Engineer: The target is a TIGR02450 family Trp-rich protein from Gammaproteobacteria.

Target sequence: MNKINPKKLLNSKWTAVTPINKEKHFIISKMQFDEEGIVVVDCCIEAVMSKRAMTINWLDLKDESHWLQGWK

Starting nanobody, numbered sequentially along the chain: QVQLQESGGGLVQAGGSLRLSCAASERTISIDLMGWYRQAPGKEREFVATIVEGGNEFYADSVKGRFTISRDNAKNTVYLQMNSLKPEDTAVYYCAAWRNAEEHYSEYWGQGTQVTVSS

This is the structural model for those sequences.
């Protein structure tokens, strides 16, 4: 499992282990927390090659079978 | 500010080869990802190839086996060796670079170089 601090996810680099639609390299483009700054309420990931962005559950990034930290 | 400068475009007959180069104006910074895109008249800009600082390459299916991307990290320069060129490869080729340092994401684009493949 990838070790993640959600307060450091914004602008972090990610690689899809199995690229779909030629989208291999990603960046976290948006993070939003609740009023208290504790619970993540929005997390967006963006493919750098296509600029396509999507909302994800940030906990999905922990799955090493789908995501690698960094651009690899 | 980083500026990207492409070179190596031109006119070539089908079946021929060209090598494109793109140098970043700033050599003292690390550029995480570099790549090439192309745009033919009347079409959307399309992905061609990328290469990470560590050397891993990723290609569009349409160019796999014919094009080779490489980079020289000391010069912050990316290259595209284009072999077995087809008229369908005719396009303006754009260099791109992506850097994420100190939690700052930066994206840079060159002005493009024309590649024309005649039949």
């Amino acid at each position: 499992m990838n070790k993640i601090n959600p307060k450091k996810l914004l602008n972090s680099k990610w690689t899809a282990v199995t690229p779909i639609n030629k989208e291999k390299h990603f960046i976290i483009s948006k993070m939003q927390f609740d009023e208290e700054g504790i619970v993540v309420v929005d997390c967006c990931i963006e493919a750098v090659m296509s600029k396509r962005a999507m909302t994800i559950n940030w906990l999905d990034l922990k799955d090493e079978s789908h995501w690698l930290q960094g651009w690899k | 500010q980083v500026q990207l400068q492409e070179s190596g475009g031109g006119l070539v007959q089908a079946g021929g080869s060209l090598r494109l180069s793109c140098a970043a104006s700033e050599r003292t910074i690390s550029i995480d990802l570099m790549g090439w895109y192309r745009q033919a008249p009347g079409k959307e800009r399309e992905f061609v190839a990328t290469i990470v600082e560590g050397g891993n390459e990723f290609y569009a299916d349409s160019v796999k086996g014919r094009f080779t991307i490489s980079r020289d990290n000391a010069k912050n320069t990316v290259y595209l060796q284009m072999n077995s060129l087809k008229p369908e490869d005719t396009a303006v080729y754009y260099c791109a670079a992506w850097r994420n340092a100190e939690e700052h994401y930066s994206e840079y684009w060159g002005q493009g170089t024309q590649v024309t493949v005649s039949s």

Analyst: Every structure and binding outcome here is predicted, not measured.

Engineer: If the nanobody carries W98Y, does binding to the target suffer?

Analyst: No, predicted binding actually improves, and this mutant becomes the incumbent. In CDR3, tyrosine rests against the target's V48 and W71 just as tryptophan does, so the smaller ring appears sufficient. The binder's Y37 loses its hydrogen bond to the backbone of target M49, and the contacts alone don't explain the gain.

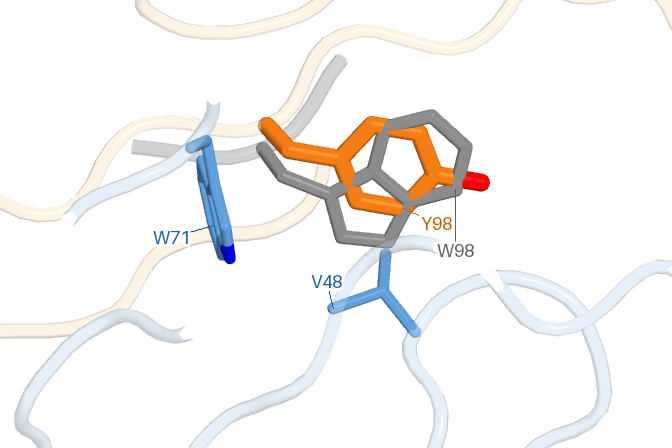
W98Y beside target V48 and W71, with the old side chain in gray, the new one in orange and target residues in blue. Each close-up shows one of several predicted models, with close polar atoms joined by dashes; the text follows the consensus of the predictions, so the two can differ.

Engineer: Is binding better after V52Q, or not?

Analyst: It's predicted to be far worse. The incumbent's V52, in CDR2, lies against the target's H25 and K72, while the mutant has no reliable placement. A longer, polar side chain may fit poorly where a compact, nonpolar one sits.

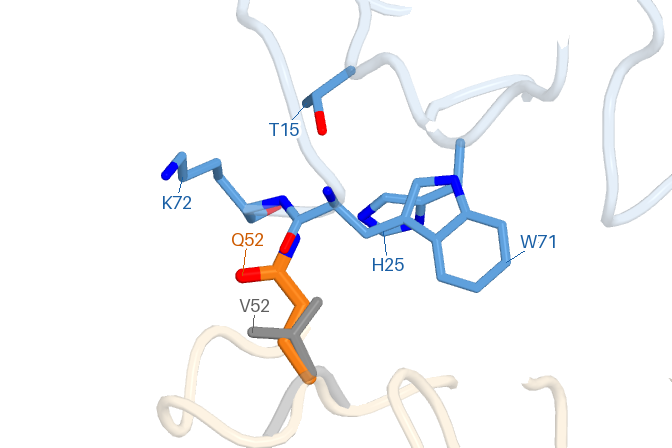
V52Q laid onto the earlier design's pose, with target T15, H25, W71 and K72.

Engineer: Does Y98F reduce binding to the target?

Analyst: Yes, it reduces predicted binding, so Y98 stays. Phenylalanine keeps the ring that meets the target's V48 and W71 and removes only the hydroxyl. That suggests the polar tip is useful, though the mutant's pose is too uncertain to show how.

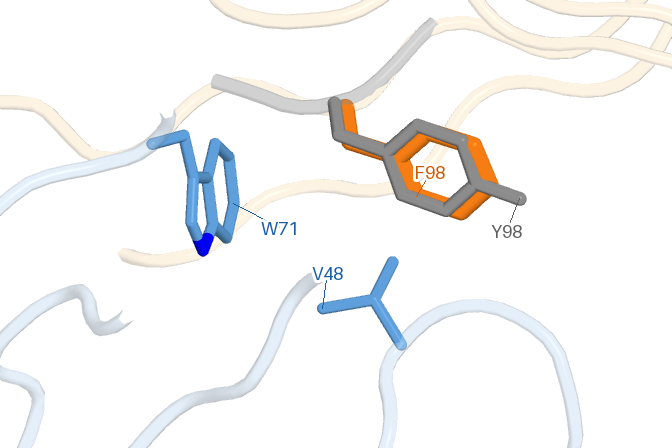
Y98F with target V48 and W71.

Engineer: Would binding suffer with Y105W?

Analyst: Yes, it's expected to suffer badly. Y105 in CDR3 lies against the target's I27 and W71. The bulkier tryptophan may not fit that nonpolar patch, but with no dependable pose for the mutant, this is only an inference.

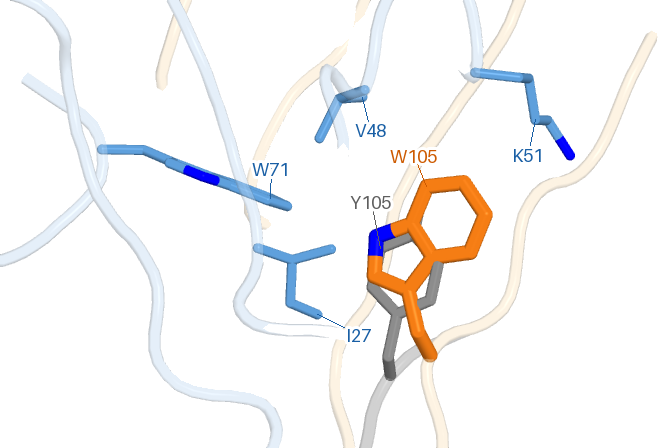
Y105W with target I27, V48, K51 and W71.

Engineer: Is binding better after N100P?

Analyst: Not better; the prediction is about unchanged, and the incumbent stays. N100 in CDR3 hydrogen-bonds to the backbone of target N11 and touches K13 and W71. Proline gives up that bond but adds contact with target I27, while the binder's F47 loses touch with target K22. The gains and losses may cancel.

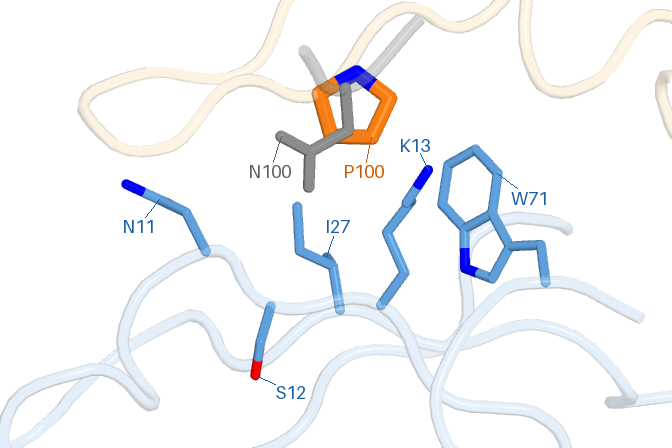
N100P with target N11, S12, K13, I27 and W71.

Engineer: Does Y105L reduce binding?

Analyst: Yes, computed binding drops. Leucine is hydrophobic, but it lacks the flat ring that tyrosine offers the target's I27 and W71. Shape may therefore matter here, although the mutant's own contacts can't be trusted.

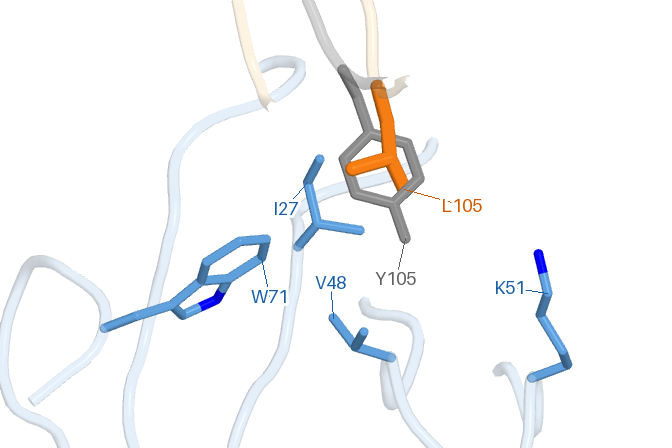
Y105L with target I27, V48, K51 and W71.

Engineer: If D32S were made, would binding suffer?

Analyst: Yes, it's predicted to suffer. D32 in CDR1 forms a salt bridge with the target's K13 and touches W71. The mutant has no clear binding position, but neutral serine cannot supply that charge pairing, which is a likely cost.

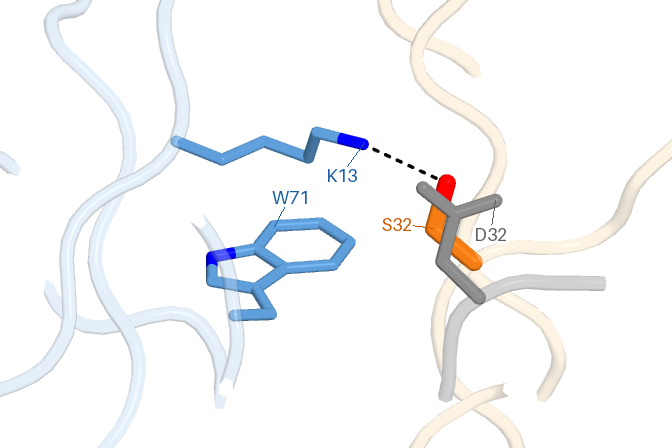
D32S with target K13 and W71.

Engineer: Is binding better after E103D, or not?

Analyst: Not better; it's modelled as about the same, so E103 stays. Either residue at this CDR3 position hydrogen-bonds to the target's N11 through its own backbone. That is probably why shortening the side chain matters little.

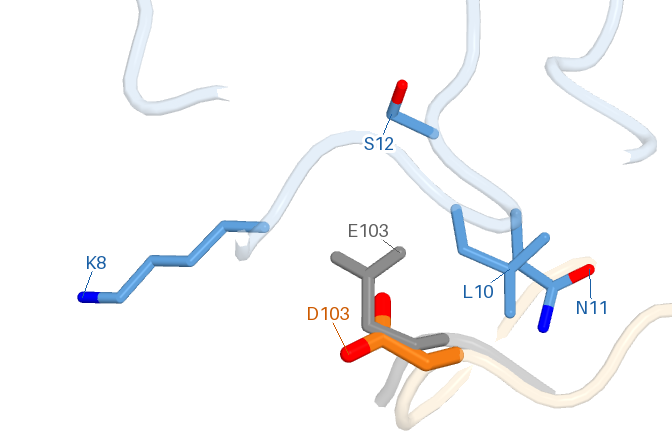
E103D with target K8, L10, N11 and S12.

Engineer: Does N56D reduce binding to the target?

Analyst: Yes, the prediction is weaker. N56 in CDR2 rests against the target's K72, so aspartate might seem a natural partner. Yet the mutant can't be placed with confidence, and the cause stays unclear. A nearby lysine doesn't guarantee that an acid helps.

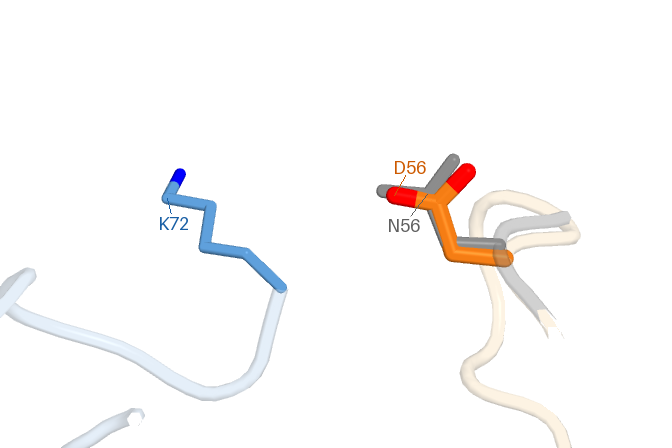
N56D with target K72.

Engineer: Would N100A make binding suffer?

Analyst: No, predicted binding improves greatly, and the incumbent now carries W98Y and N100A. Asparagine's hydrogen bond to the backbone of target N11 gives way to one from alanine's own backbone to target K13. Contact with K13 and W71 remains, and the binder's D32 now also presses against K13.

The small side chain may let the loop settle closer. Proline has no backbone NH to donate, which could be why it brings no such gain.

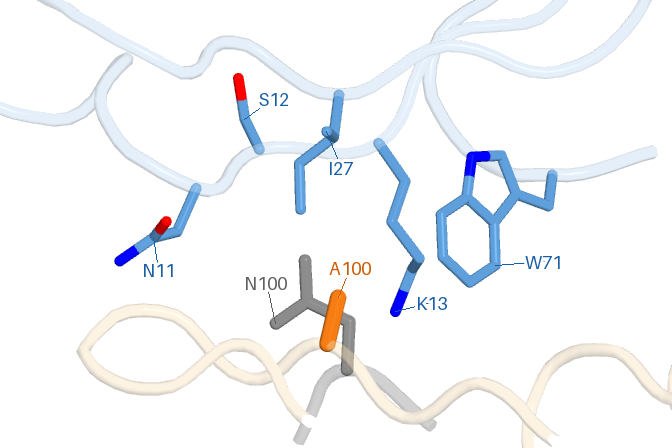
N100A with target N11, S12, K13, I27 and W71.

Engineer: Is binding better after F58D?

Analyst: No, it's predicted to be worse. F58 in CDR2 spreads across the target's P19, K22, K24 and M49, whereas aspartate reaches only K24, forming a salt bridge. The binder's D61 also pairs with target K22, but its V52 loses target H25. The new charge pairs apparently don't repay the loss of the ring's broad contact.

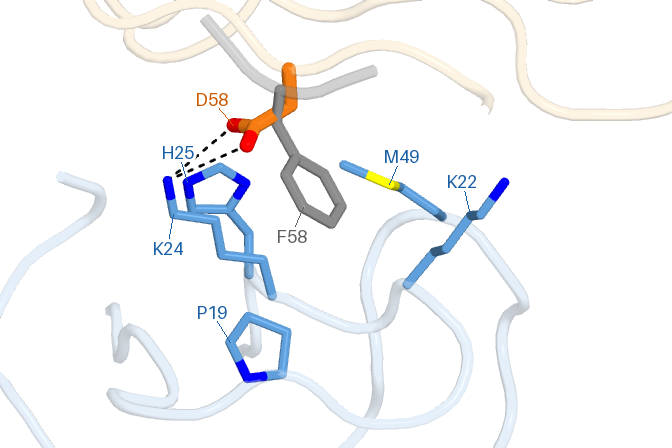
F58D with target P19, K22, K24, H25 and M49.

Engineer: With A100 in place, does Y105L reduce binding?

Analyst: Yes, modelled binding falls sharply, and again no trustworthy pose emerges. The incumbent's tyrosine still covers the target's I27 and W71, and the improvement at position 100 doesn't seem to make that ring dispensable.

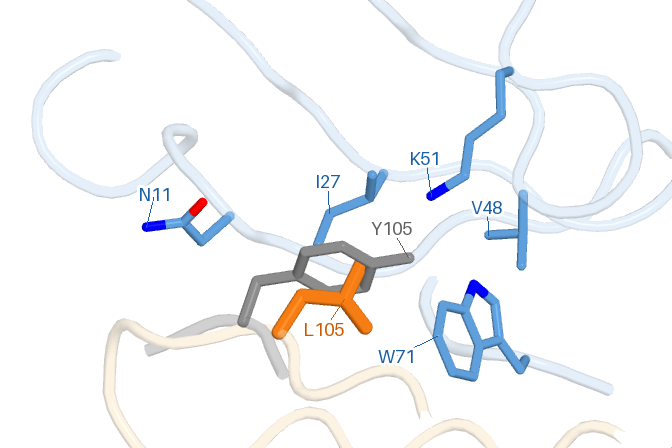
Y105L with target N11, I27, V48, K51 and W71.

Engineer: If the substitution is Y105V, does binding suffer?

Analyst: Yes, severely, according to the prediction. Valine still touches the target's I27 and W71, and the binder's E103 regains a backbone hydrogen bond to target N11. However, target K13 loses its packing with the binder's D32 and its hydrogen bond with A100. A short side chain may reach the patch only by shifting the binder.

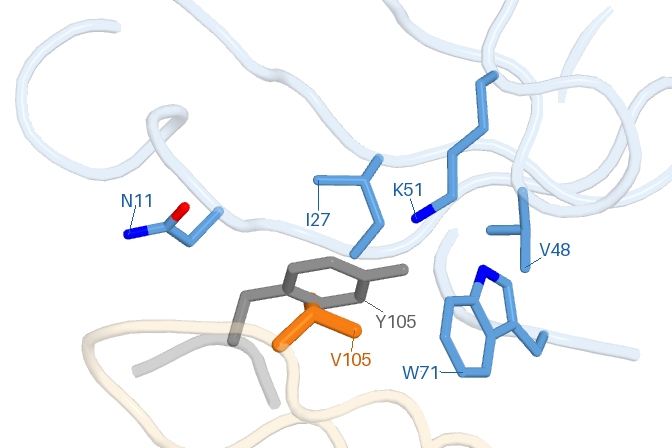
Y105V with target N11, I27, V48, K51 and W71.

Engineer: Is binding better after H104K, or not?

Analyst: Better, yes, in the prediction, and H104K joins the incumbent. Histidine and lysine both merely graze the target's N11 from this CDR3 position. The gains lie elsewhere: the binder's framework D61 forms a salt bridge with target K22, and its E103 backbone bonds to N11. The effect looks indirect, perhaps through the loop's shape.

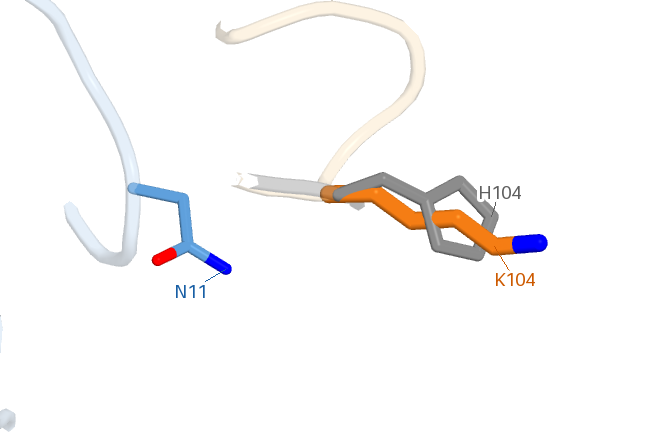
H104K with target N11.

Engineer: Does D32V reduce binding?

Analyst: Yes, it greatly reduces computed binding. Valine keeps contact with the target's W71 but loses both the packing and the salt bridge with K13. The binder's D61 also loses its bridge to target K22, although its T50 and A100 gain contact with target M49 and W71, respectively. Together with D32S, this suggests that position 32 needs its negative charge.

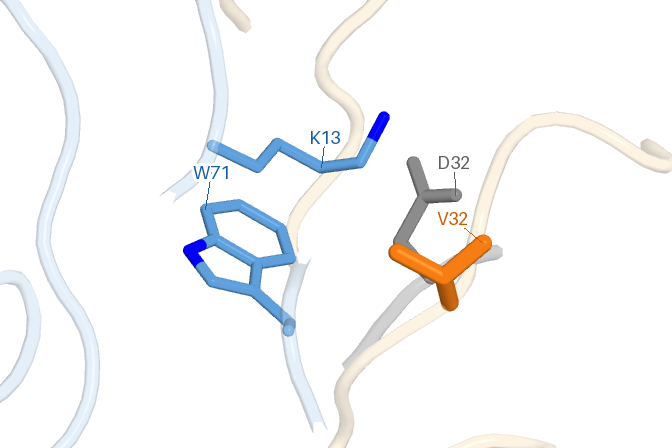
D32V with target K13 and W71.

Engineer: Would binding suffer with E107D?

Analyst: Yes, the predicted loss is large. This CDR3 residue keeps its salt bridge to the target's K51, and the binder's T50 gains contact with target M49, but the backbone bond from A100 to target K13 disappears. Holding K51 with a shorter side chain may pull the loop out of position.

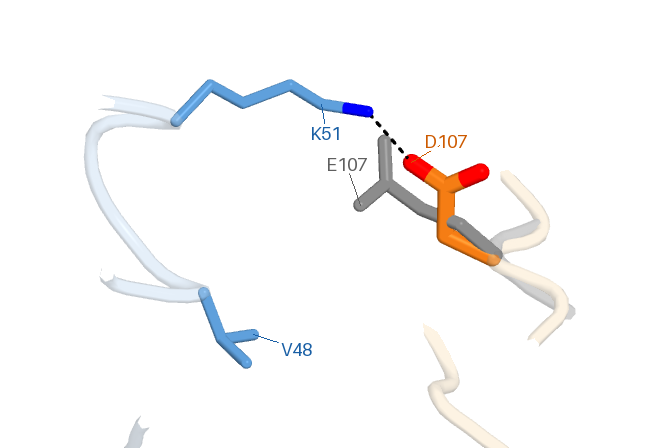
E107D with target V48 and K51.

Engineer: Now that K104 is present, is binding better after F58D?

Analyst: No, it's again predicted to be worse. Phenylalanine covers the target's P19, K22 and K24, while aspartate only touches K24 and pairs with its charge. As before, the site seems to prefer a broad ring against the proline and the lysines' hydrocarbon stems.

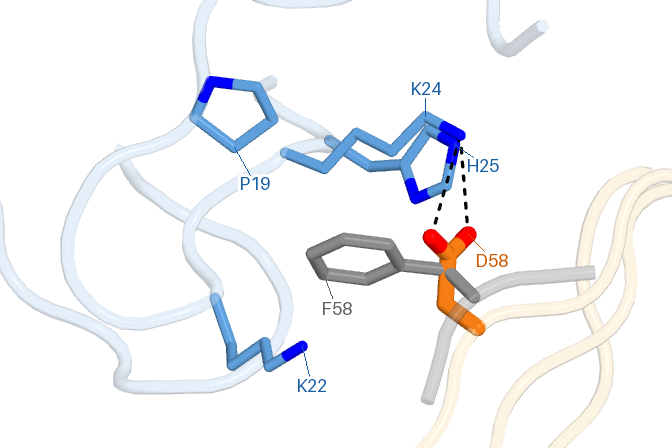
F58D with target P19, K22, K24 and H25.

Engineer: Does Y105M reduce binding to the target?

Analyst: Yes, expected binding is far weaker. Methionine keeps the target's I27 and W71 and adds V48, while the binder's T50 and A100 pick up target M49 and W71, respectively. But target K13 loses its packing with D32 and its bond to A100, and the binder's D61 loses its bridge to target K22. As with valine, the patch stays covered, so tyrosine's ring may also serve to position its neighbors.

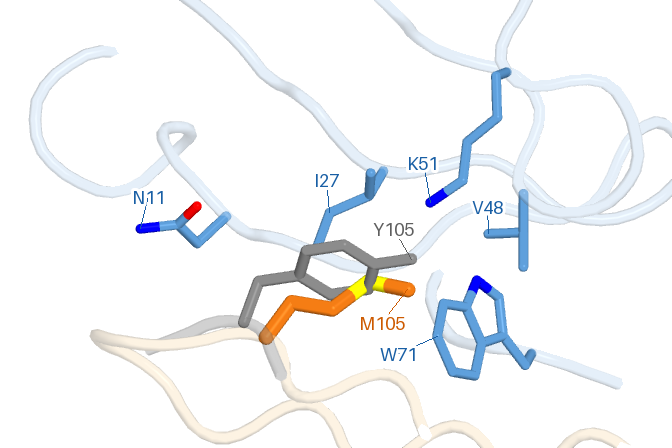
Y105M with target N11, I27, V48, K51 and W71.

Engineer: If N56F were made, would binding suffer?

Analyst: Yes, it's predicted to suffer, so N56 stays. In this incumbent, asparagine only brushes the target's K72. Phenylalanine makes fuller contact there, and the binder's T50 meets target M49. Those added contacts don't account for the decline.

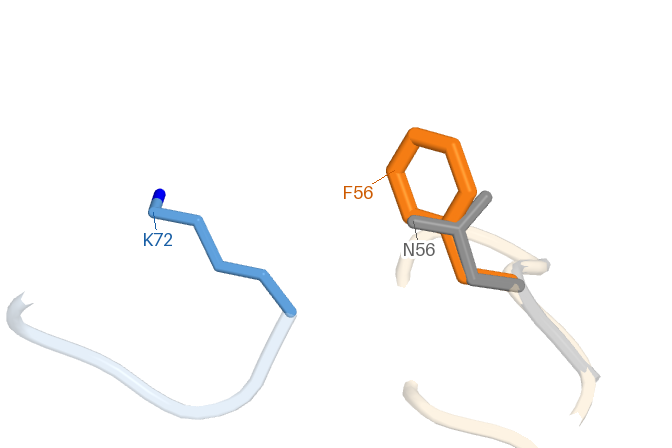
N56F with target K72.

Engineer: Which design comes out best overall?

Analyst: The one carrying W98Y, N100A and H104K. Its predicted binding is far better than the starting nanobody's, with moderate confidence in the modelled interface.

Final sequence: QVQLQESGGGLVQAGGSLRLSCAASERTISIDLMGWYRQAPGKEREFVATIVEGGNEFYADSVKGRFTISRDNAKNTVYLQMNSLKPEDTAVYYCAAYRAAEEKYSEYWGQGTQVTVSS

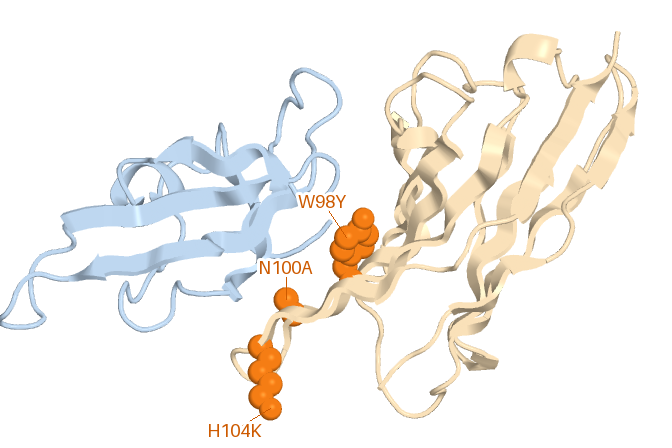
The whole final complex, with the target in pale blue, the binder in pale orange and the side chains changed by W98Y, N100A and H104K as orange spheres.

Engineer: What does this target want from a binder?

Analyst: The predictions favor close packing around the target's W71, supplied by the binder's L33, V52, Y98 and Y105. Tyrosine is the best residue tried at both 98 and 105, where it also meets target V48 and I27, respectively. Compact valine suits position 52, and phenylalanine at 58 covers target P19, K22 and K24.

They also favor acids facing the target's lysines: binder D32 with K13, E107 with K51 and D61 with K22. Target K13 looks especially important, and a small alanine at binder position 100 allows a backbone bond to it. Lysine is favored at 104, apparently indirectly, while 103 accepts either acid.

The predictions argue against neutralizing D32, shortening E107, replacing Y105, putting glutamine at 52, trading the F58 ring for an acid, or placing aspartate or phenylalanine at 56. A substitution can keep its own contacts and still disturb others, so it needs judging across the whole interface.